# Fitting an antibody to XamI restriction endonuclease

This site on XamI restriction endonuclease poses a mixed chemical problem. An antibody must accommodate neighbouring aspartates, a helix bearing arginines and a tryptophan, and a glycine tail that offers only backbone.

Target: MLGSRKADIVVGLWDDRVLAIECKVSNSKVNSVKRIKNDAAVKARSWIQEFGTQLIVPAAVISGVFHPPNLLSAQADGLTIWWAHDLDQMVDWIRRTGG

Starting antibody Fv: VH: EVQLVQSGAEVKKPGSSVKVSCKASGYTSTYALINWVRQAPGQGLEWMGEIRTYRGRTFYAQKFQGRVTITADKSTSTAYMELSSLRSEDTAVYYCARRDITPYDPSPKYYWGQGTTVTVSS VL: DIQMTQSPSSLSASVGDRVTITCRISENVYDGLAWYQQKPGKAPKLLIYAADFLQDGVPSRFSGSGSGTDFTLTISSLQPEDFATYYCQHKYKHIRTFGQGTKLEIK

In silico complex, binder last:
Amino acid sequence: MLGSRKADIVVGLWDDRVLAIECKVSNSKVNSVKRIKNDAAVKARSWIQEFGTQLIVPAAVISGVFHPPNLLSAQADGLTIWWAHDLDQMVDWIRRTGG
Amino acid sequence: EVQLVQSGAEVKKPGSSVKVSCKASGYTSTYALINWVRQAPGQGLEWMGEIRTYRGRTFYAQKFQGRVTITADKSTSTAYMELSSLRSEDTAVYYCARRDITPYDPSPKYYWGQGTTVTVSS
Amino acid sequence: DIQMTQSPSSLSASVGDRVTITCRISENVYDGLAWYQQKPGKAPKLLIYAADFLQDGVPSRFSGSGSGTDFTLTISSLQPEDFATYYCQHKYKHIRTFGQGTKLEIK
Repeated sequence: MLGSRKADIVVGLWDDRVLAIECKVSNSKVNSVKRIKNDAAVKARSWIQEFGTQLIVPAAVISGVFHPPNLLSAQADGLTIWWAHDLDQMVDWIRRTGG
Repeated sequence: EVQLVQSGAEVKKPGSSVKVSCKASGYTSTYALINWVRQAPGQGLEWMGEIRTYRGRTFYAQKFQGRVTITADKSTSTAYMELSSLRSEDTAVYYCARRDITPYDPSPKYYWGQGTTVTVSS
Repeated sequence: DIQMTQSPSSLSASVGDRVTITCRISENVYDGLAWYQQKPGKAPKLLIYAADFLQDGVPSRFSGSGSGTDFTLTISSLQPEDFATYYCQHKYKHIRTFGQGTKLEIK
């Protein structure tokens, strides 16, 4: 859907950027490497290379068990991360783009 | 820190046009939202329009639709507002306001130009 | 045609007072409302955006509330530097419109 890769959810932001959201669930620390490092973070790097940070905001909404260093590494790759139980933070982030 | 410098004051006759420039200096992003706002003497603020510089999208207040043109030159970080068919009620201070779009902070931070006085008189 | 009413048009108050300014809009603008402060001879300064987000560097005595059609700016304890004109600005479908302003004067 979005360039050479698909996103689970695509949101148009108030500033004309696109928020590309991956929804990831993990039941173990081992699985979190697969969900974040090998999937969502790879997509984030690919989208940033393809579109640049002026067009796209790669993101993940996560639930379950994740190993913190894997989340930090993904954020360093340009992935914005929100927890599924705290989506008010994501809504507020989106609202701020309209300001 | 971003600074905006607008072109100098202008005196215009009715029926003519004016083009005001707004140049950004300092650290700027290649994508910005640039708004134009005017204020007639003793009056309130009036939003005129906005340009989004990545794709050149423009939005204009209905009152100015057809008379205002907002453009931007990304290579010089300069925006322009042109108002045509000037009337005496267009006498005002014209301001530009620039918001750079950044990937991590969604919060708006607008920098304002110093204002440009345009006087329309016979 | 969107109508916008800012109230009051002027207000006299003393340092330390709690001040409330309202903005009513004829259509639902959701959270698309901002508050600006302007002092004579100066460009406007953004205080509150998206109804209730405080702009960085703005004192916490300023707050915004409301959604949809009715919005309020509150100054919890007025300071000498707060005497200025205040404007609401709504945003609807990317078009912005300022209210007529509220002049806040020292009593």

All structures and outcomes here are computed rather than measured. HC and LC mark the antibody's heavy and light chains, each numbered sequentially, and residues without a chain label belong to the target. Each variant is built on and compared with the best design so far, called the template.

## HC P106R

Does HC P106R bring about stronger binding than the starting design?

Result: No, predicted binding weakens greatly. HC Pro106 rests against Trp93, Arg96 and Thr97. The variant has no reliable modelled pose, but a flexible, positive side chain plausibly fits poorly beside Arg96.

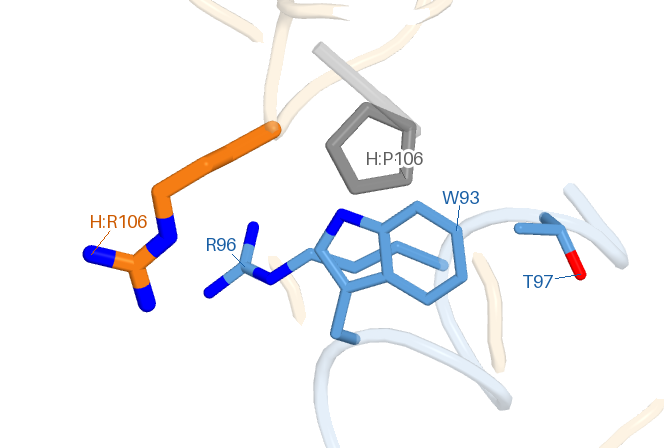
HC P106R is shown with the old side chain gray, the new one orange, and target Trp93, Arg96 and Thr97 blue. In every panel, a dashed line is a polar contact in that particular model; the text follows the consensus of the predictions, so the two can differ.

## LC K91R

Could LC K91R weaken the interaction?

Result: Unlikely; it is predicted to strengthen it, and this variant becomes the template. Arginine keeps lysine's hydrogen bond to the Gly98 backbone and also reaches Trp14, while LC Arg96 gains a bond to Gly98. The broad, flat guanidinium group may suit a spot between tryptophan and exposed backbone.

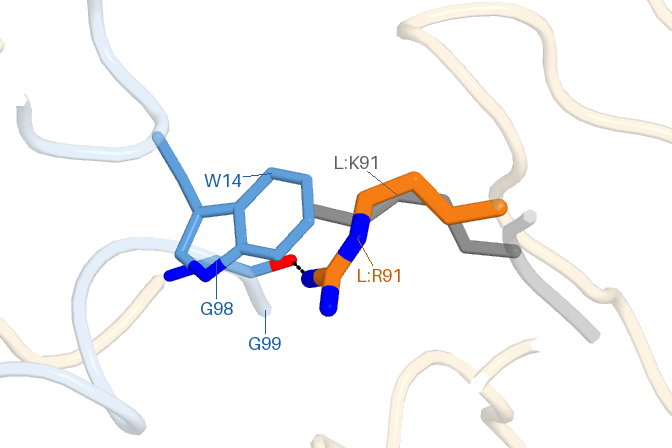
LC K91R appears with Trp14, Gly98 and Gly99.

## HC Y54F + LC F53Y

What happens to binding with these two aromatic replacements?

Result: It is predicted to go down. HC Phe54 still touches Leu55, and LC Tyr53 adds hydrogen bonds to Asp92 and Arg95. However, HC Arg57 loses its packing against Asp16, and LC Arg96 its bond to Gly98. Neither replacement can be blamed alone.

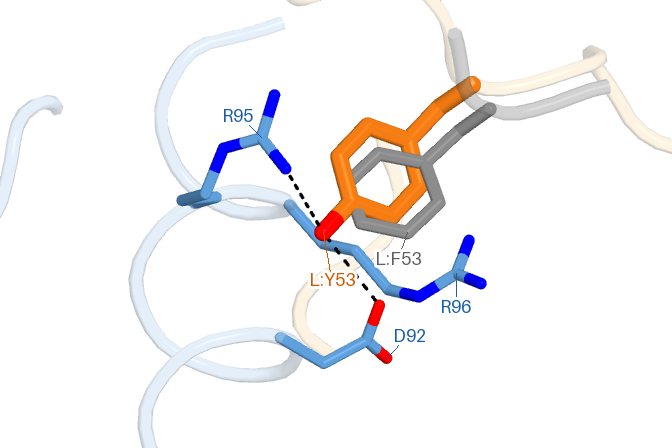
LC F53Y appears with Asp92, Arg95 and Arg96.

## HC P108G + LC Y49A

Would dropping this pair from the panel mean missing a better binder?

Result: No, predicted binding declines sharply. In the template, both residues touch Gly99, and LC Tyr49 also hydrogen-bonds to Arg96. No dependable pose emerges, perhaps because the smaller residues leave the tail unsupported.

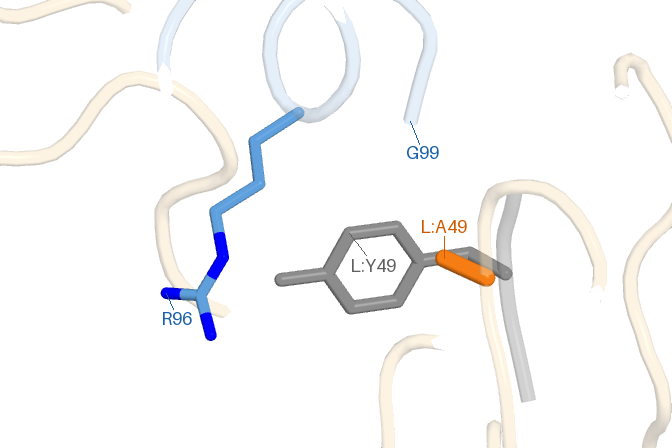
LC Y49A appears with Arg96 and Gly99.

## HC Y54N + HC I101L + HC Y104P

How would binding shift if the antibody took on these three replacements?

Result: It is predicted to strengthen, and all three enter the template. HC Asn54 keeps the Leu55 contact and adds a hydrogen bond to the Gln54 backbone. HC Leu101 touches Asp15 but no longer Arg17. Where tyrosine only grazed Trp93, HC Pro104 bonds through its backbone to Arg17, taking over from HC Thr102.

HC Arg55 also gains contacts with Asp16 and Leu55. The loops may simply sit better, though the credit cannot be divided.

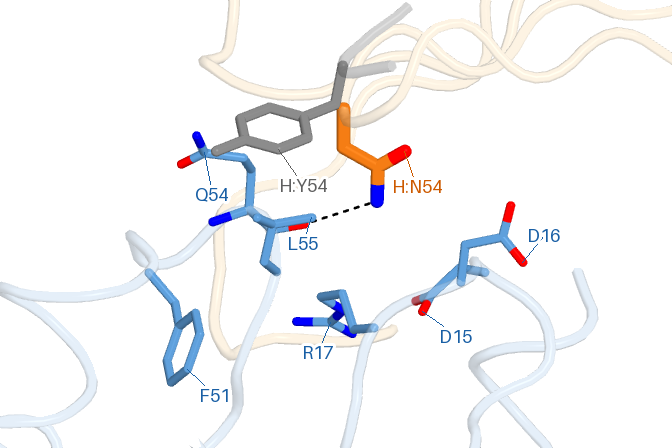
HC Y54N appears with Asp15, Asp16, Gln54 and Leu55.

## HC R55Q + LC D52W + LC H94K

Does this combination bind more strongly than the template?

Result: No, predicted binding is far weaker. It replaces HC Arg55, which bonds to the Asp16 backbone, LC Asp52, which forms a salt bridge with Arg95, and LC His94, which brushes Trp14. Losing the charge pair may matter, but there is no trustworthy pose to check.

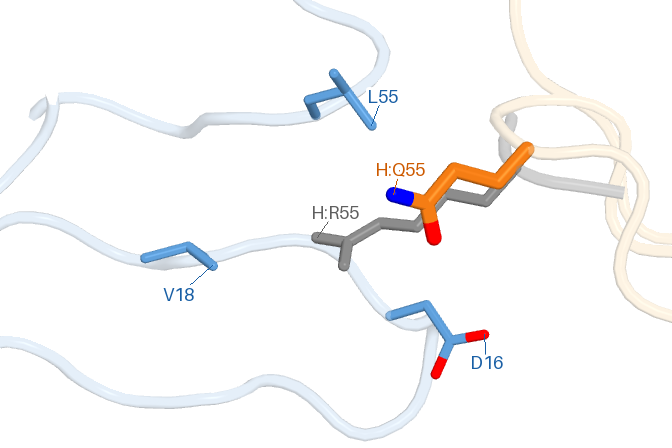
HC R55Q appears with Asp16, Val18 and Leu55.

## LC V29I

Could LC V29I weaken the interaction?

Result: Unlikely; predicted binding stays similar, and the template is unchanged. Neither valine nor the slightly larger isoleucine makes lasting contact with the target.

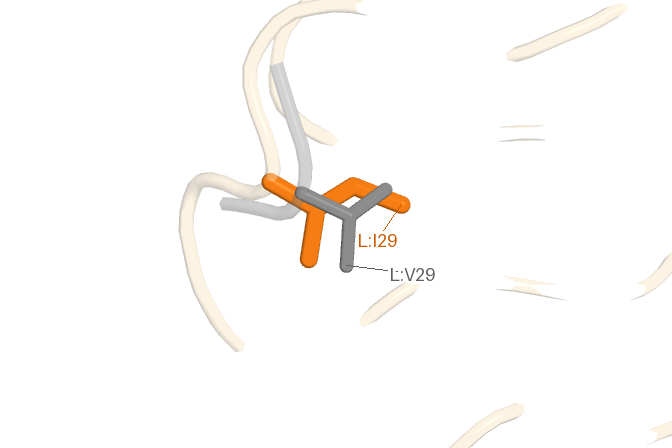
LC V29I appears with no target residue close enough to draw.

## HC P106Y + LC Y49Q + LC F53E

What happens to binding in this triple variant?

Result: It is predicted to fall steeply. LC Glu53 gains a salt bridge with Arg96 but gives up phenylalanine's contacts with Asp92 and Arg95. HC Tyr106 loses proline's hold on the helix, and LC Gln49 only skims Arg96 and Gly99. Arg95 also loses its bonds to LC Ala50 and LC Asp52. One new charge pair apparently cannot repay so much lost fit.

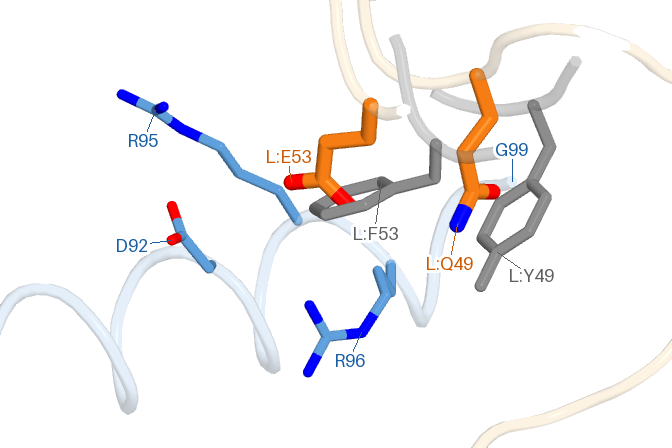
LC F53E + LC Y49Q appear with Asp92, Arg95, Arg96 and Gly99.

## HC R99G + LC F53L + LC R91L

Would skipping this variant mean overlooking a better binder?

Result: No, computed binding declines greatly. The replaced arginines donate hydrogen bonds to the Thr97 and Gly98 backbones, which neither glycine nor leucine can do with a side chain. The LC Phe53 ring against the helix also goes. Without a credible pose, these losses are only candidate explanations.

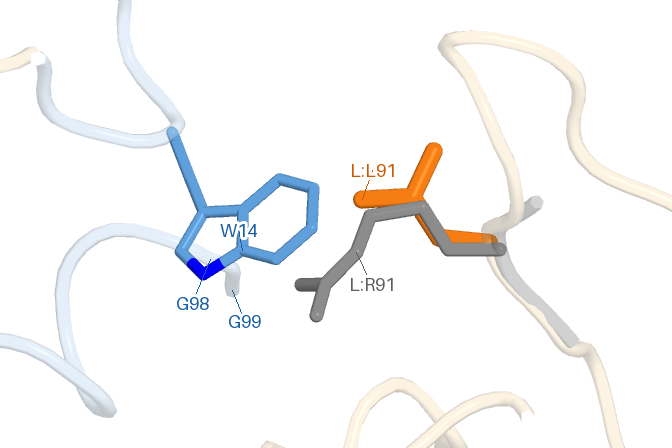
LC R91L, laid onto the earlier design's pose, appears with Trp14, Gly98 and Gly99.

## LC R91G

How would binding shift with LC R91G alone?

Result: It is predicted to weaken greatly. Glycine loses both Trp14 and Gly98, and LC Arg96 also lets go of Gly98. New bonds from HC Arg99 and HC Tyr110 to Gly99 do not compensate. This single replacement points to LC Arg91 as an anchor.

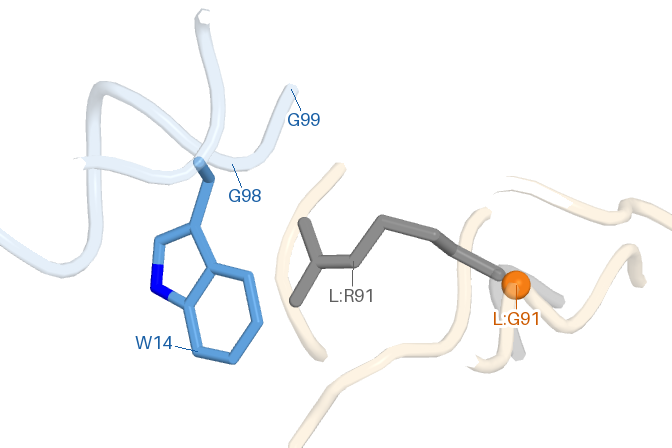
LC R91G appears with Trp14, Gly98 and Gly99.

## HC R55T + LC V29I

Does this pair bring about stronger binding than the template?

Result: Yes, stronger binding is predicted, and both replacements are carried forward. HC Arg55 reached Leu55 and the Asp16 backbone, whereas HC Thr55 nestles against Asp16 and hydrogen-bonds to it. New hydrogen bonds also link HC Asn54 to Asp15, HC Arg99 to Gly99, and the HC Asp105 backbone to Arg17.

LC Ile29 still makes no lasting contact and changed little alone, so the threonine is probably responsible.

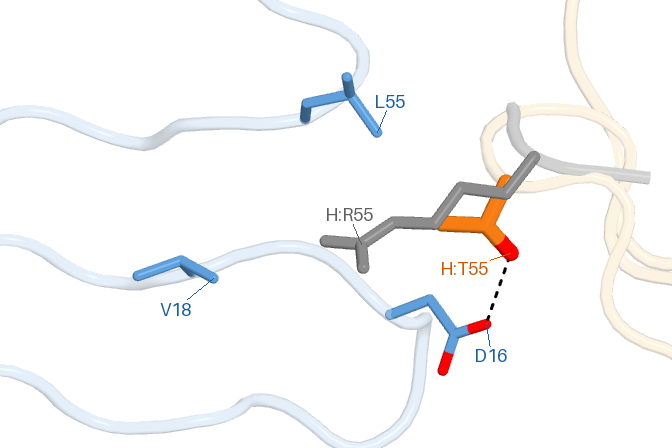
HC R55T appears with Asp16, Val18 and Leu55.

## HC Y31R + HC L101A + HC P104G

Could these replacements weaken the interaction?

Result: Yes, a large loss is predicted. HC Arg31 adds a salt bridge with Asp15 and bonds to the target backbone, where tyrosine simply touched Gln54. But HC Ala101 trades Asp15 for Gln54, HC Gly104 loses the Arg17 bond, and HC Asn54 loses both its hydrogen bonds. The arginine may compete with HC Asn54, or the smaller residues may loosen their loop.

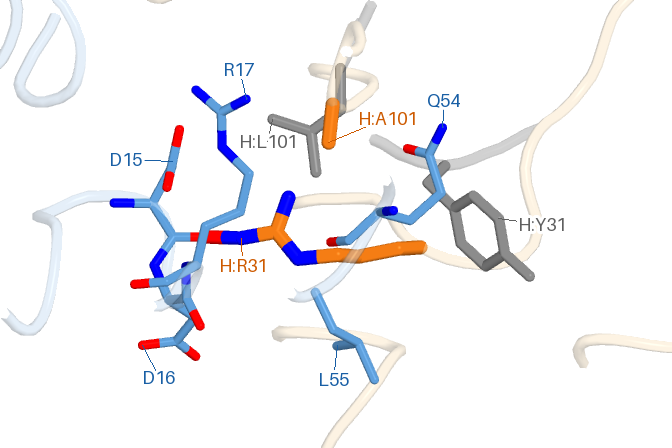
HC Y31R + HC L101A appear with Asp15, Asp16, Arg17, Gln54 and Leu55.

## HC R57N + LC Y49R

What happens to binding in this double variant?

Result: It is expected to go down. HC Asn57 offers Asp16 a hydrogen bond in place of a salt bridge. LC Arg49 bonds to the target backbone but puts positive charge beside Arg96, and three heavy-chain contacts with Gly99 disappear. Either change in charge could contribute.

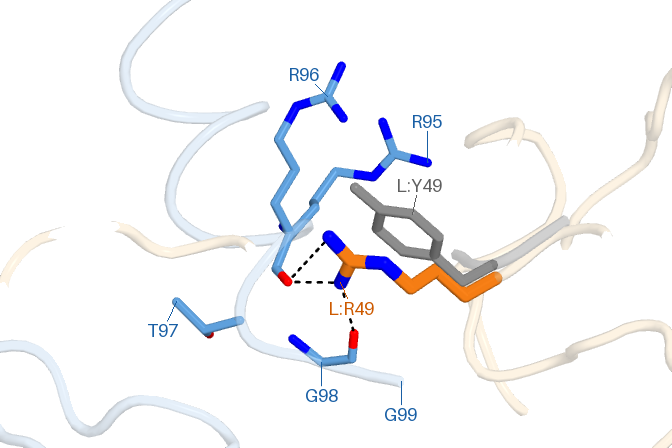
LC Y49R appears with Arg95 through Gly99.

## LC Y49R + LC R96W

Would leaving this pair out mean missing a better binder?

Result: No, predicted binding declines sharply. Besides repeating the possible repulsion at LC position 49, the variant removes LC Arg96, which bonds to the Gly98 and Gly99 backbones. Its pose is too uncertain to confirm either explanation.

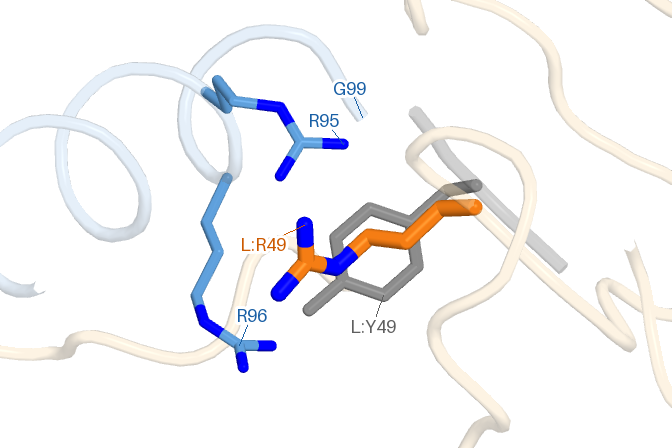
LC Y49R, laid onto the earlier design's pose, appears with target Arg95, Arg96 and Gly99.

## HC P104G + HC P106L + LC A50L

How would binding shift with these three replacements?

Result: It is predicted to weaken greatly. HC Gly104 and HC Asp105 lose the bonds to Arg17, and HC Leu106 keeps Trp93 but not Arg96. LC Leu50 gains packing but forfeits alanine's backbone bond to Arg95. Removing two prolines may relax a loop shape that positions several contacts.

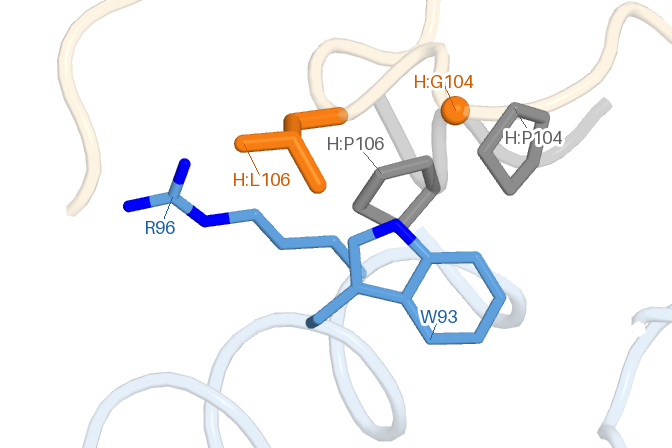
HC P106L + HC P104G appear with Trp93 and Arg96, the old binder laid onto the new pose.

## LC R91T

Does LC R91T bring about stronger binding than the template?

Result: No, predicted binding weakens. Threonine holds neither Trp14 nor Gly98, and LC Arg96 loses both bonds to the tail. Polarity without reach seems insufficient here.

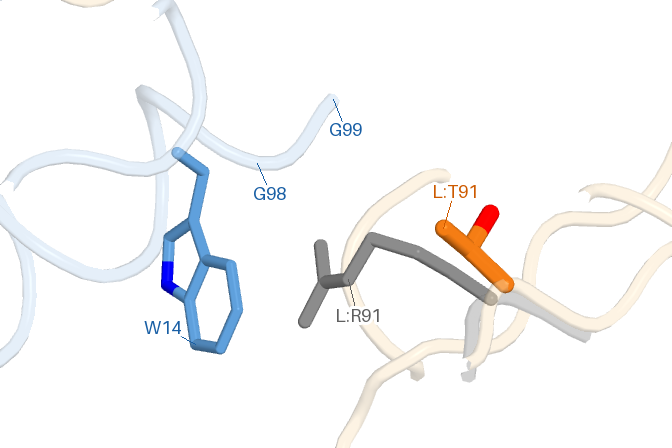
LC R91T appears with Trp14, Gly98 and Gly99.

## The final design and what the target wants

The best design carries HC Y54N + R55T + I101L + Y104P and LC V29I + K91R. Its interface is confidently modelled, and its predicted binding is far better than that of the starting antibody.

Final sequences: VH: EVQLVQSGAEVKKPGSSVKVSCKASGYTSTYALINWVRQAPGQGLEWMGEIRTNTGRTFYAQKFQGRVTITADKSTSTAYMELSSLRSEDTAVYYCARRDLTPPDPSPKYYWGQGTTVTVSS VL: DIQMTQSPSSLSASVGDRVTITCRISENIYDGLAWYQQKPGKAPKLLIYAADFLQDGVPSRFSGSGSGTDFTLTISSLQPEDFATYYCQHRYKHIRTFGQGTKLEIK

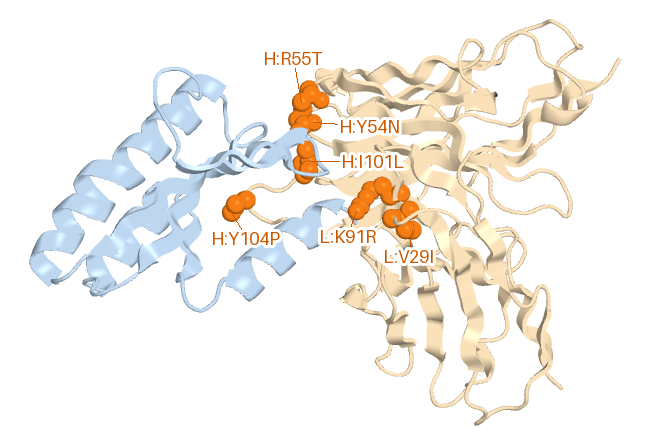
The final complex shows the target in pale blue and the antibody in pale orange, with changed side chains as orange spheres.

At the glycine tail, the predictions favor long hydrogen-bond donors: LC Arg91, LC Arg96 and HC Arg99. The evidence is clearest for LC Arg91, which also touches Trp14 and outperforms lysine, threonine and glycine.

Along the helix, they favor compact HC Pro106, aromatic LC Tyr49 and LC Phe53, and acidic LC Asp31 and LC Asp52 facing Arg95. Around Asp15, Asp16 and Arg17, they favor salt bridges from HC Arg52 and HC Arg57, short polar side chains at HC positions 54 and 55, and a proline-rich loop offering backbone bonds. Most of these preferences rest on grouped replacements or modelled contacts alone.

The predictions argue against shortening LC Arg91, replacing the loop prolines, placing positive charge beside target Arg96, or gaining one salt bridge at the cost of several existing contacts.